Client: The target is tRNA(adenine(34)) deaminase: MDLKDYLENVTIKRSENKRESWDEYFKKIAKIIAERSTCTHRKVGAVIVKDKRILATGYNQPPSGFPHCDEIGCIRDDLGIPSGRNQEICYGLHAEQNALMQAAKFGISTEGATMYVTHKPCSVCARLIINAGIKRVVYIEGYPDPLTDFFFGKCEIEVEGDENR

The starting minibinder is: GRREFIRKFYALFDELEEAAAASGNVEERSRAYAEIIEENEDFGPLLADNAERLRRVRTEDEFYRVMAEIYMAYLERLQ

Co-folded model of the target and the binder:
């Protein structure tokens, strides 16, 4: 018997039918959550997870009880605000903010959790994520944000994601 | 109470995970999930519509849509 040939064949024959990683699973859930957003420009979804348990979800939307942007209209469009300018002029809270506030409303601690989010957090959300005790952030896409990177790096937040250029 | 509701949901989820490990494709996984949910005394009624949709799943996208709805229904009941 040729042991070398056996070991090579066993490795080659090993099934690729493995279950999806939990990171891939929850990234897909975040993408579906994002579809609930009524924003006419960018739909963002977030899921907060600890020990494989979902603690909270969120998508960008106006505060509870306020009309959705697909009903009342986008204030940025109505005022002619250019993309990337005056981002504080918006009815909507970010997906990260809404997920954190859902956890707070339900009285659920996010300490030690991972946040899965469809787009890289802005620096405001990064600071909120840090103060919520979240230790890991996984995002699907996003643009460079040096201040976000600085906060996550200094506060030792584990970060995974692909940046757009 | 609330702690017991959480425990029961994740006991259900443990059963689903075992079925996922035994399933060879998304259709088989989804049918197994539907059966487990339907037979669950605590969550069968709450998730009946989700279980029905799981029986009709043919793609991974459809599967994740139903799962997202299950998570949202669960979280809404925690209020």
């Amino acid at each position: 018997m040729d042991l070398k040939d056996y070991l090579e064949n066993v490795t080659i024959k090993r099934s690729e039918n493995k279950r999806e990683s939990w990171d891939e699973y929850f990234k897909k859930i975040a993408k579906i959550i994002a579809e609930r957003s009524t924003c006419t420009h960018r739909k963002v979804g977030a899921v907060i997870v600890k020990d494989k348990r979902i603690l909270a979800t969120g998508y960008n939307q106006p505060p509870s009880g306020f009309p959705h942007c697909d009903e009342i209209g986008c204030i940025r469009d109505d005022l002619g605000i250019p993309s990337g300018r005056n981002q504080e002029i918006c009815y909507g809270l970010h997906a990260e903010q809404n997920a954190l506030m859902q956890a707070a409303k339900f009285g659920i601690s996010t300490e030690g959790a991972t946040m899965y989010v469809t787009h890289k957090p802005c620096s405001v959300c990064a600071r909120l994520i840090i103060n919520a005790g979240i230790k890991r952030v996984v995002y699907i896409e996003g643009y460079p944000d040096p201040l976000t990177d600085f906060f996550f790096g200094k506060c030792e937040i584990e970060v995974e994601g692909d940046e757009n250029r | 109470g609330r702690r017991e509701f959480i425990r029961k949901f994740y006991a259900l989820f443990d059963e689903l995970e075992e079925a996922a490990a035994a399933s060879g494709n998304v259709e088989e996984r989804s049918r197994a999930y539907a059966e487990i949910i339907e037979e669950n005394e605590d969550f069968g009624p709450l998730l009946a519509d989700n279980a029905e949709r799981l029986r009709r799943v043919r793609t991974e996208d459809e599967f994740y849509r139903v799962m997202a709805e299950i998570y949202m229904a669960y979280l809404e009941r925690l209020q």

Where do they meet?

Consultant: Binder helices 1 and 4 cover a largely helical target surface, including hydrophobic Trp22, Tyr25, Ile29, Ile32, Ile33 and Phe106, plus a strand from Arg53 to Thr57. All structures and outcomes here are computed and would need experiments to confirm them. Each mutant is built on and compared with the best design so far, the reference.

Client: What about Y10F/Y71M? Binder Tyr10 touches target Arg53 and hydrogen-bonds to Ile54's backbone; binder Tyr71 hydrogen-bonds to target Tyr25 and lies against it, Ile29 and Ile54.

Consultant: Predicted binding is far weaker, and no reliable pose emerges. Both hydroxyls disappear, so lost hydrogen bonds may be responsible.

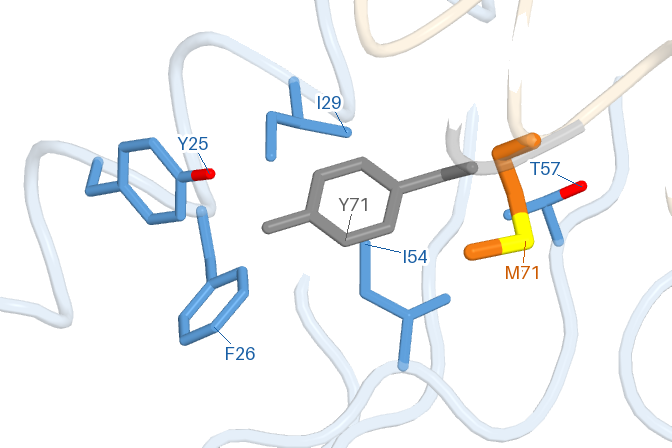
Y71M, with the old side chain gray, the new orange, and target Tyr25, Phe26, Ile29, Ile54 and Thr57 blue. Throughout, dashed lines are the polar contacts of just the one model drawn; the description keeps to bonds found in a majority of the models.

Client: And R2W/R29K? Binder Arg2 rests on target Phe106 and hydrogen-bonds to its backbone; binder Arg29 grazes target Tyr25.

Consultant: The pair is predicted to be very harmful, leaving the binder's placement uncertain. Tryptophan may be unable to reproduce arginine's backbone bond.

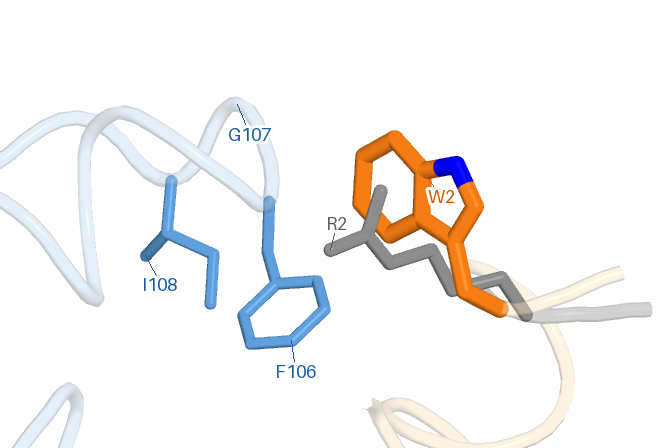
R2W beside target Phe106, Gly107 and Ile108.

Client: R2F/M67I changes that arginine again, plus binder Met67, which skims target Tyr25 and Ile29.

Consultant: The modelled interface deteriorates sharply. Ile67 settles against target Ile29, but Phe2 hardly reaches target Phe106 and loses the hydrogen bond. Contacts with target Trp22, Tyr25 and Lys28 also go, suggesting a wider disturbance.

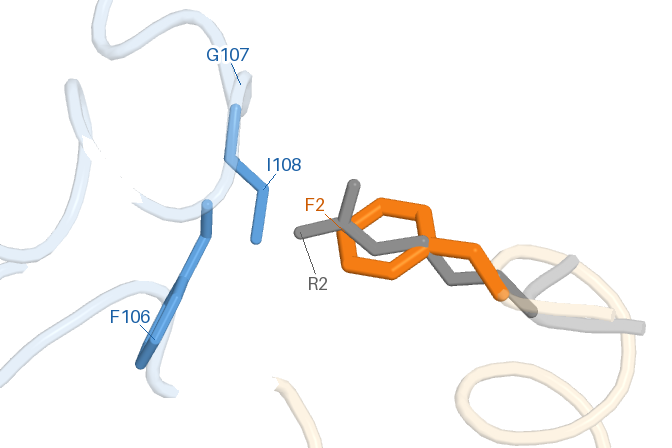
R2F near target Phe106, Gly107 and Ile108.

Client: What of A68L/Y74F? Binder Ala68 sits against target Ile29 and Ile32; binder Tyr74 brushes target Ile54.

Consultant: This is predicted to weaken binding greatly. No dependable pose results; leucine may be too bulky where the helices approach closely.

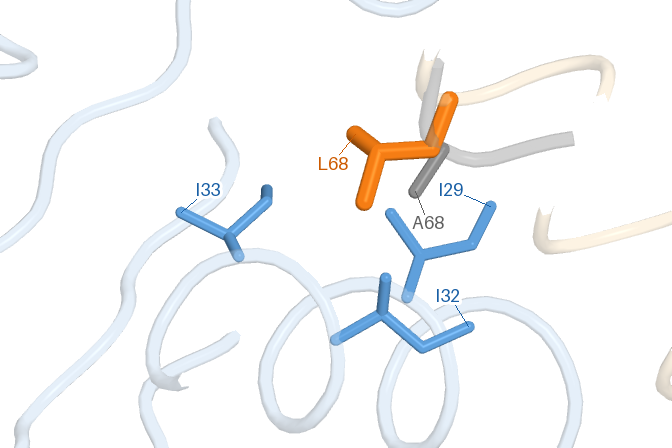
A68L with target Ile29, Ile32 and Ile33.

Client: And E17L/M72L? Binder Glu17 touches target Trp22, and binder Met72 meets target Ile33 and Arg36.

Consultant: Predicted binding is much weaker, so the start remains the reference. Without a trustworthy pose, contacts cannot tell us which edit matters.

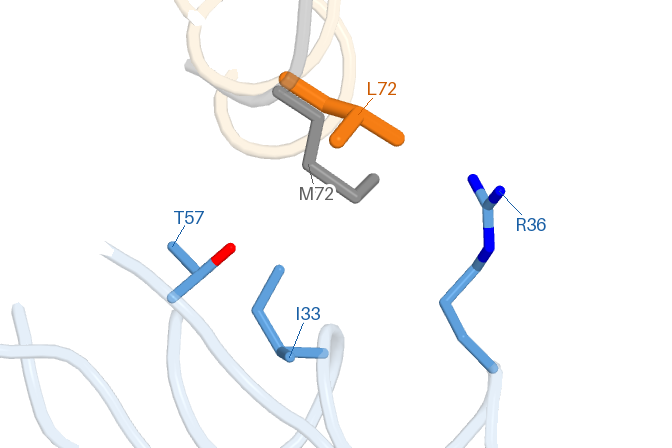
M72L overlaid on the reference pose, with target Ile33, Arg36 and Thr57.

Client: Y10D/A21E replaces binder Tyr10, beside target Arg53 and Ile54, and binder Ala21, which has no lasting contact.

Consultant: The modelled interface improves, and this becomes the reference. Asp10 trades the backbone bond for a salt bridge with target Arg53, while Glu21 finds no partner. Charge pairing plausibly helps, although binder Arg29 now approaches the like-charged target Arg19.

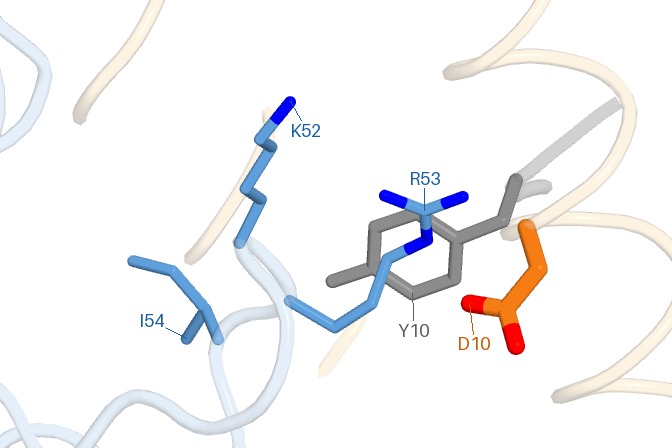
Y10D beside target Lys52, Arg53 and Ile54.

Client: How about A68Y/Y74L, at the binder alanine facing target Ile29 and Ile32 and the tyrosine skirting target Ile54?

Consultant: It is predicted to be highly harmful, with no settled placement. Crowding at binder position 68 is again plausible, though both mutants there also replace Tyr74.

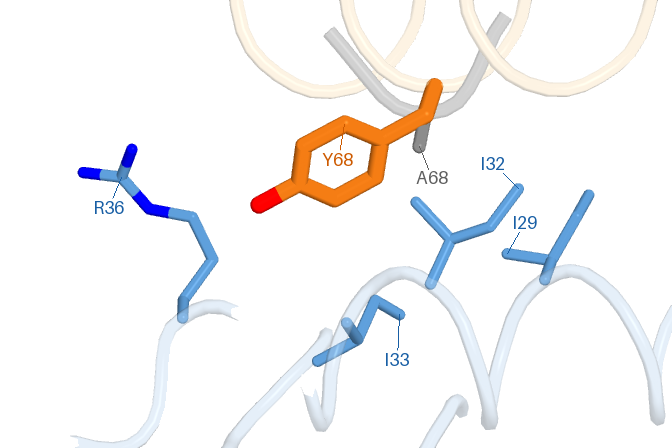
A68Y with target Ile29, Ile32, Ile33 and Arg36.

Client: And F13M/M72L? Binder Phe13 contacts target Trp22 and Arg53; binder Met72 contacts target Ile33 and Arg36.

Consultant: Predicted binding is stronger, and both edits carry forward. Leu72 keeps both partners, Met13 only target Arg53. Binder Ile6 and Leu75 gain packing against target Ile108 and Phe106, respectively, perhaps outweighing the salt bridges lost by binder Asp10 and Glu60. Since Leu72 is tolerated here, E17L looks the likelier culprit earlier, although the background differs.

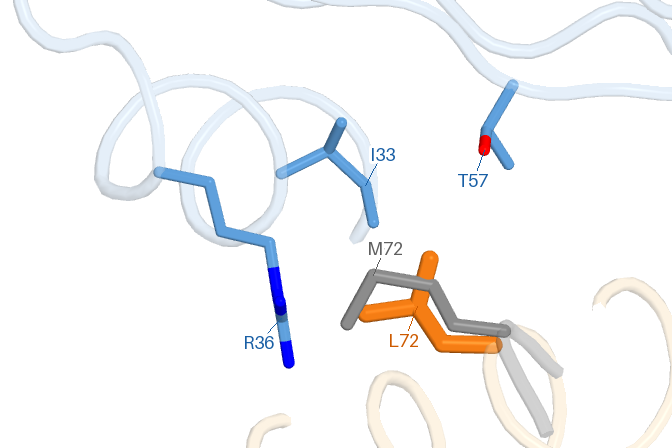
M72L near target Ile33, Arg36 and Thr57.

Client: What about F63H/L78Y? Binder Phe63 grazes target Tyr25; binder Leu78 leans on target Phe106.

Consultant: The modelled interface deteriorates severely, with no credible pose. Histidine might disturb the binder's own packing, or tyrosine might crowd target Phe106.

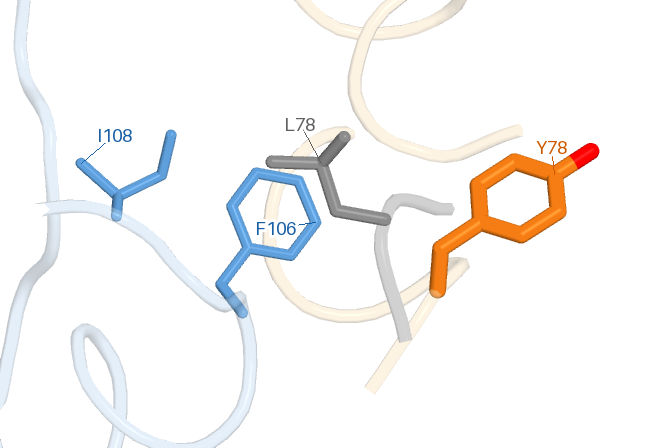
L78Y beside target Phe106 and Ile108.

Client: And E17D/N50M? Binder Glu17 now touches target Trp22 and forms a salt bridge with Arg53; binder Asn50, on helix 3, lacks a steady partner.

Consultant: The pair is predicted to be helpful and joins the reference. Asp17 keeps both contacts, Met50 makes no lasting one, and binder Glu69 gains a salt bridge with target Arg36. The shorter acid may seat the binder better, but neither edit is isolated.

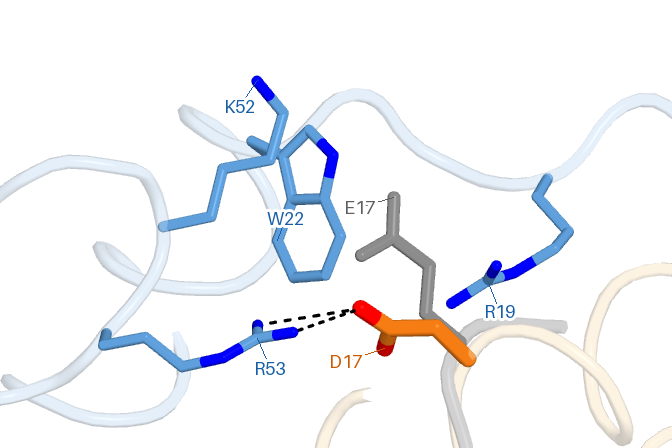
E17D with target Arg19, Trp22, Lys52 and Arg53.

Client: D10Y/A68P changes binder Asp10, against target Arg53, and binder Ala68, against target Ile32.

Consultant: Predicted binding becomes far weaker, and the pose is unresolved. The start accommodates Tyr10, so suspicion falls on proline, which interrupts a helix's backbone hydrogen bonding.

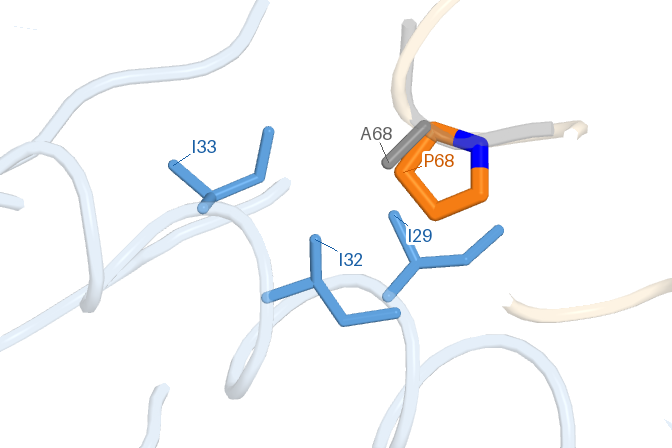
A68P near target Ile29, Ile32 and Ile33.

Client: What of D14E/L78V? Binder Asp14 forms a salt bridge with target Arg53; binder Leu78 meets target Phe106.

Consultant: These edits are predicted to weaken binding. Neither new residue holds a contact, and binder Asp17 switches from target Arg53 to Arg19, while binder Asp10 regains its bridge. Reach seems to matter even when the chemistry is conserved.

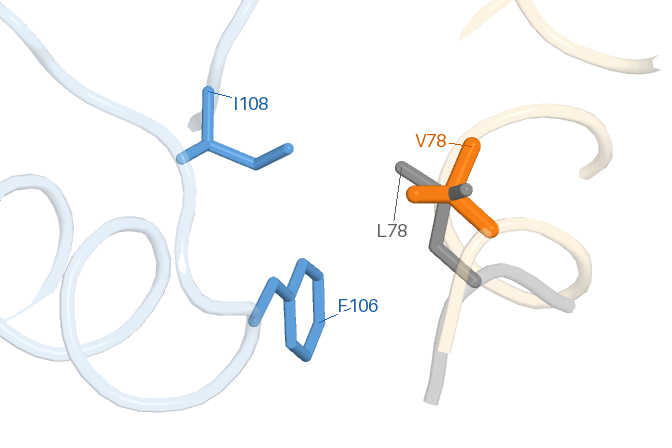
L78V with target Phe106 and Ile108.

Client: D14N/L75I alters that same aspartate and binder Leu75, which lies against target Ala56, Thr57 and Phe106.

Consultant: The modelled interface deteriorates. Asn14 offers target Arg53 a hydrogen bond instead of a salt bridge, and Ile75 leaves leucine's partners for target Gln102. Lost charge and altered branching could each contribute.

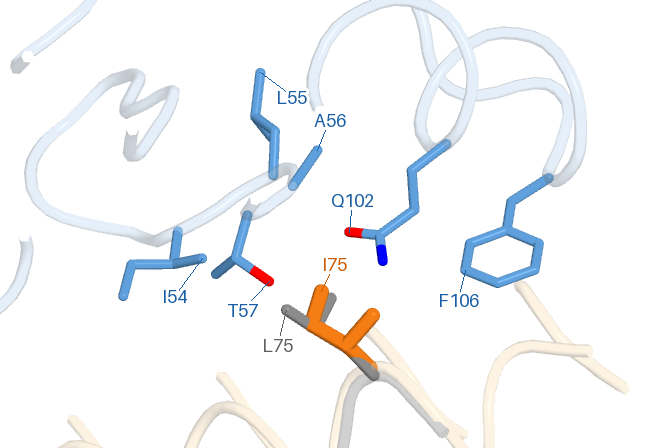
L75I among target Ile54, Leu55, Ala56, Thr57, Gln102 and Phe106.

Client: And F63Y/Y71H? Binder Phe63 brushes target Tyr25; binder Tyr71 spans target Tyr25, Ile29 and Ile54.

Consultant: This mutant is predicted to be harmful. Tyr63 stays marginal, while His71 keeps the hydrogen bond to target Tyr25 but loses Ile29. That suggests the larger ring's packing matters alongside its bond.

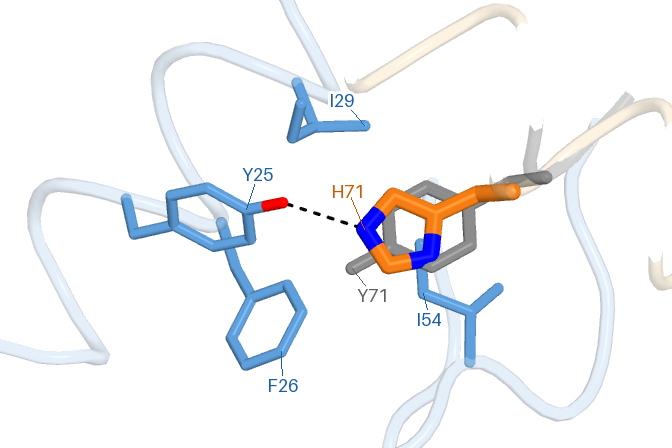
Y71H beside target Tyr25, Phe26, Ile29 and Ile54.

Client: How about I6G/D17N? Binder Ile6 touches target Ile108; binder Asp17 meets target Trp22 and pairs with Arg53.

Consultant: Predicted binding is much weaker. Gly6 loses its contact, and Asn17 retains target Trp22 without the salt bridge. Beyond those losses, flexible glycine may loosen helix 1, where binder Arg2 and Met13 also lose packing.

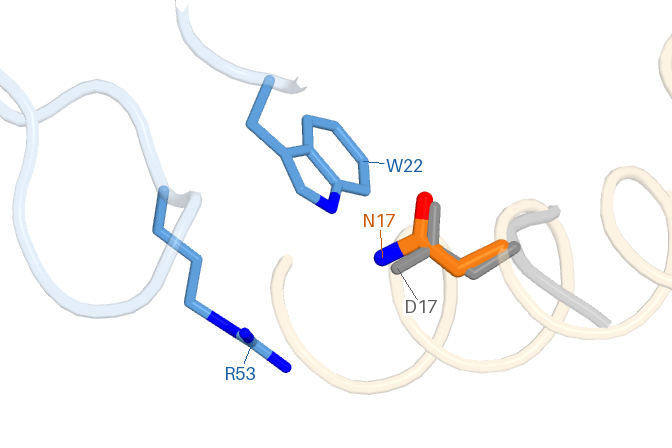
D17N with target Trp22 and Arg53.

Client: And R2K/A20V? Binder Arg2 engages target Phe106 through packing and a backbone hydrogen bond; binder Ala20 skims target Arg19.

Consultant: The pair is predicted to weaken binding. Lys2 keeps the bond but not the packing, and Val20 has no stable contact. Arginine's flat guanidinium group may suit this spot better.

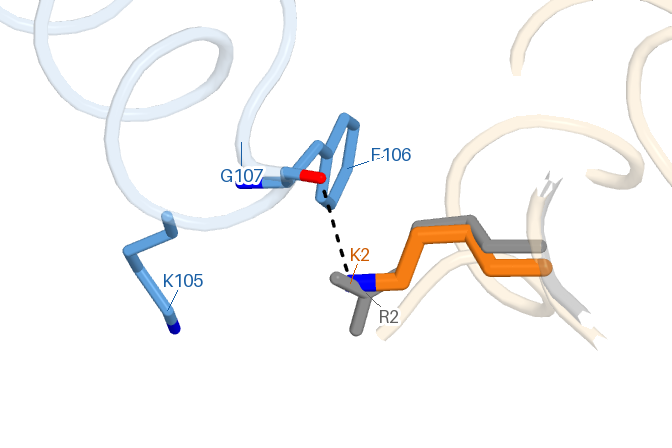
R2K near target Lys105, Phe106 and Gly107.

Client: What about Y64F/Q79E? Binder Tyr64 hydrogen-bonds to target Glu20 and rests against Tyr25 and Lys28; binder Gln79 touches target Phe106.

Consultant: The modelled interface deteriorates greatly. Both new residues keep their packing, but the bond to target Glu20 vanishes. The missing hydroxyl may explain this, though the added negative charge could contribute.

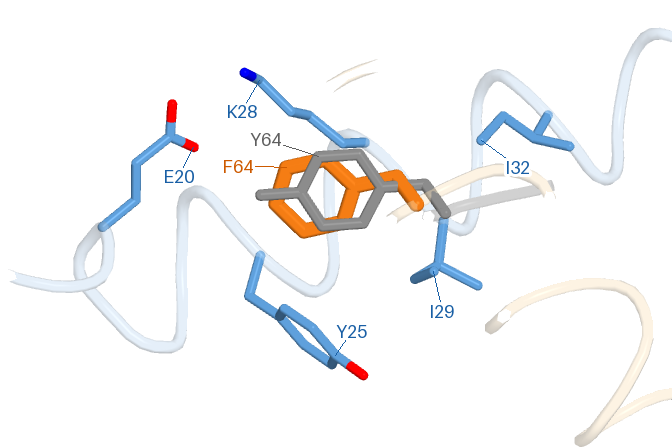
Y64F with target Glu20, Tyr25, Lys28, Ile29 and Ile32.

Client: Which design is best overall?

Consultant: The one carrying Y10D/F13M/E17D/A21E/N50M/M72L, with a confidently modelled interface and far stronger predicted binding than the start: GRREFIRKFDALMDELDEAAEASGNVEERSRAYAEIIEENEDFGPLLADMAERLRRVRTEDEFYRVMAEIYLAYLERLQ

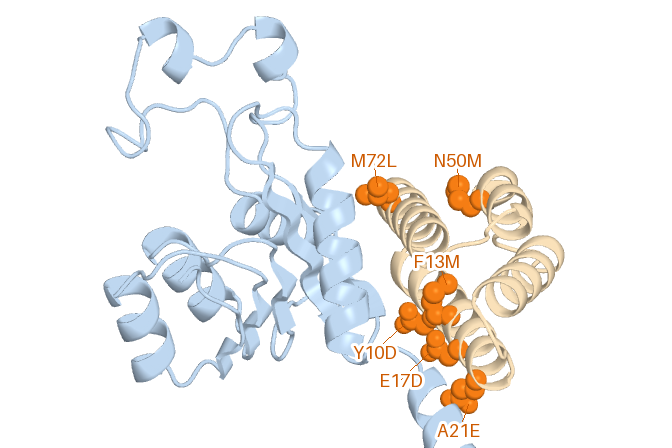
The final complex, with the target pale blue, the binder pale orange and side chains differing from the start as orange spheres.

Client: So what does this target want?

Consultant: On binder helix 1, the predictions favor aspartates at 10, 14 and 17 around target Arg53, the latter two forming salt bridges, with Met13 packed alongside. Around target Phe106 and Ile108, they favor binder Arg2, Ile6, Leu75, Leu78 and Gln79.

On helix 4, they favor Tyr64 and Tyr71, which combine ring packing with hydrogen bonds to target Glu20 and Tyr25. Small Ala68 and hydrophobic Leu72 face the target's isoleucines, while binder Arg65 and Glu69 pair with target Glu35 and Arg36.

Because the edits come in pairs, single-position preferences remain inferences. Still, the predictions argue against bulk or proline at binder position 68, glycine at 6, neutralizing 14 or 17, replacing Arg2 or either bonding tyrosine, and reshaping the leucines at 75 and 78.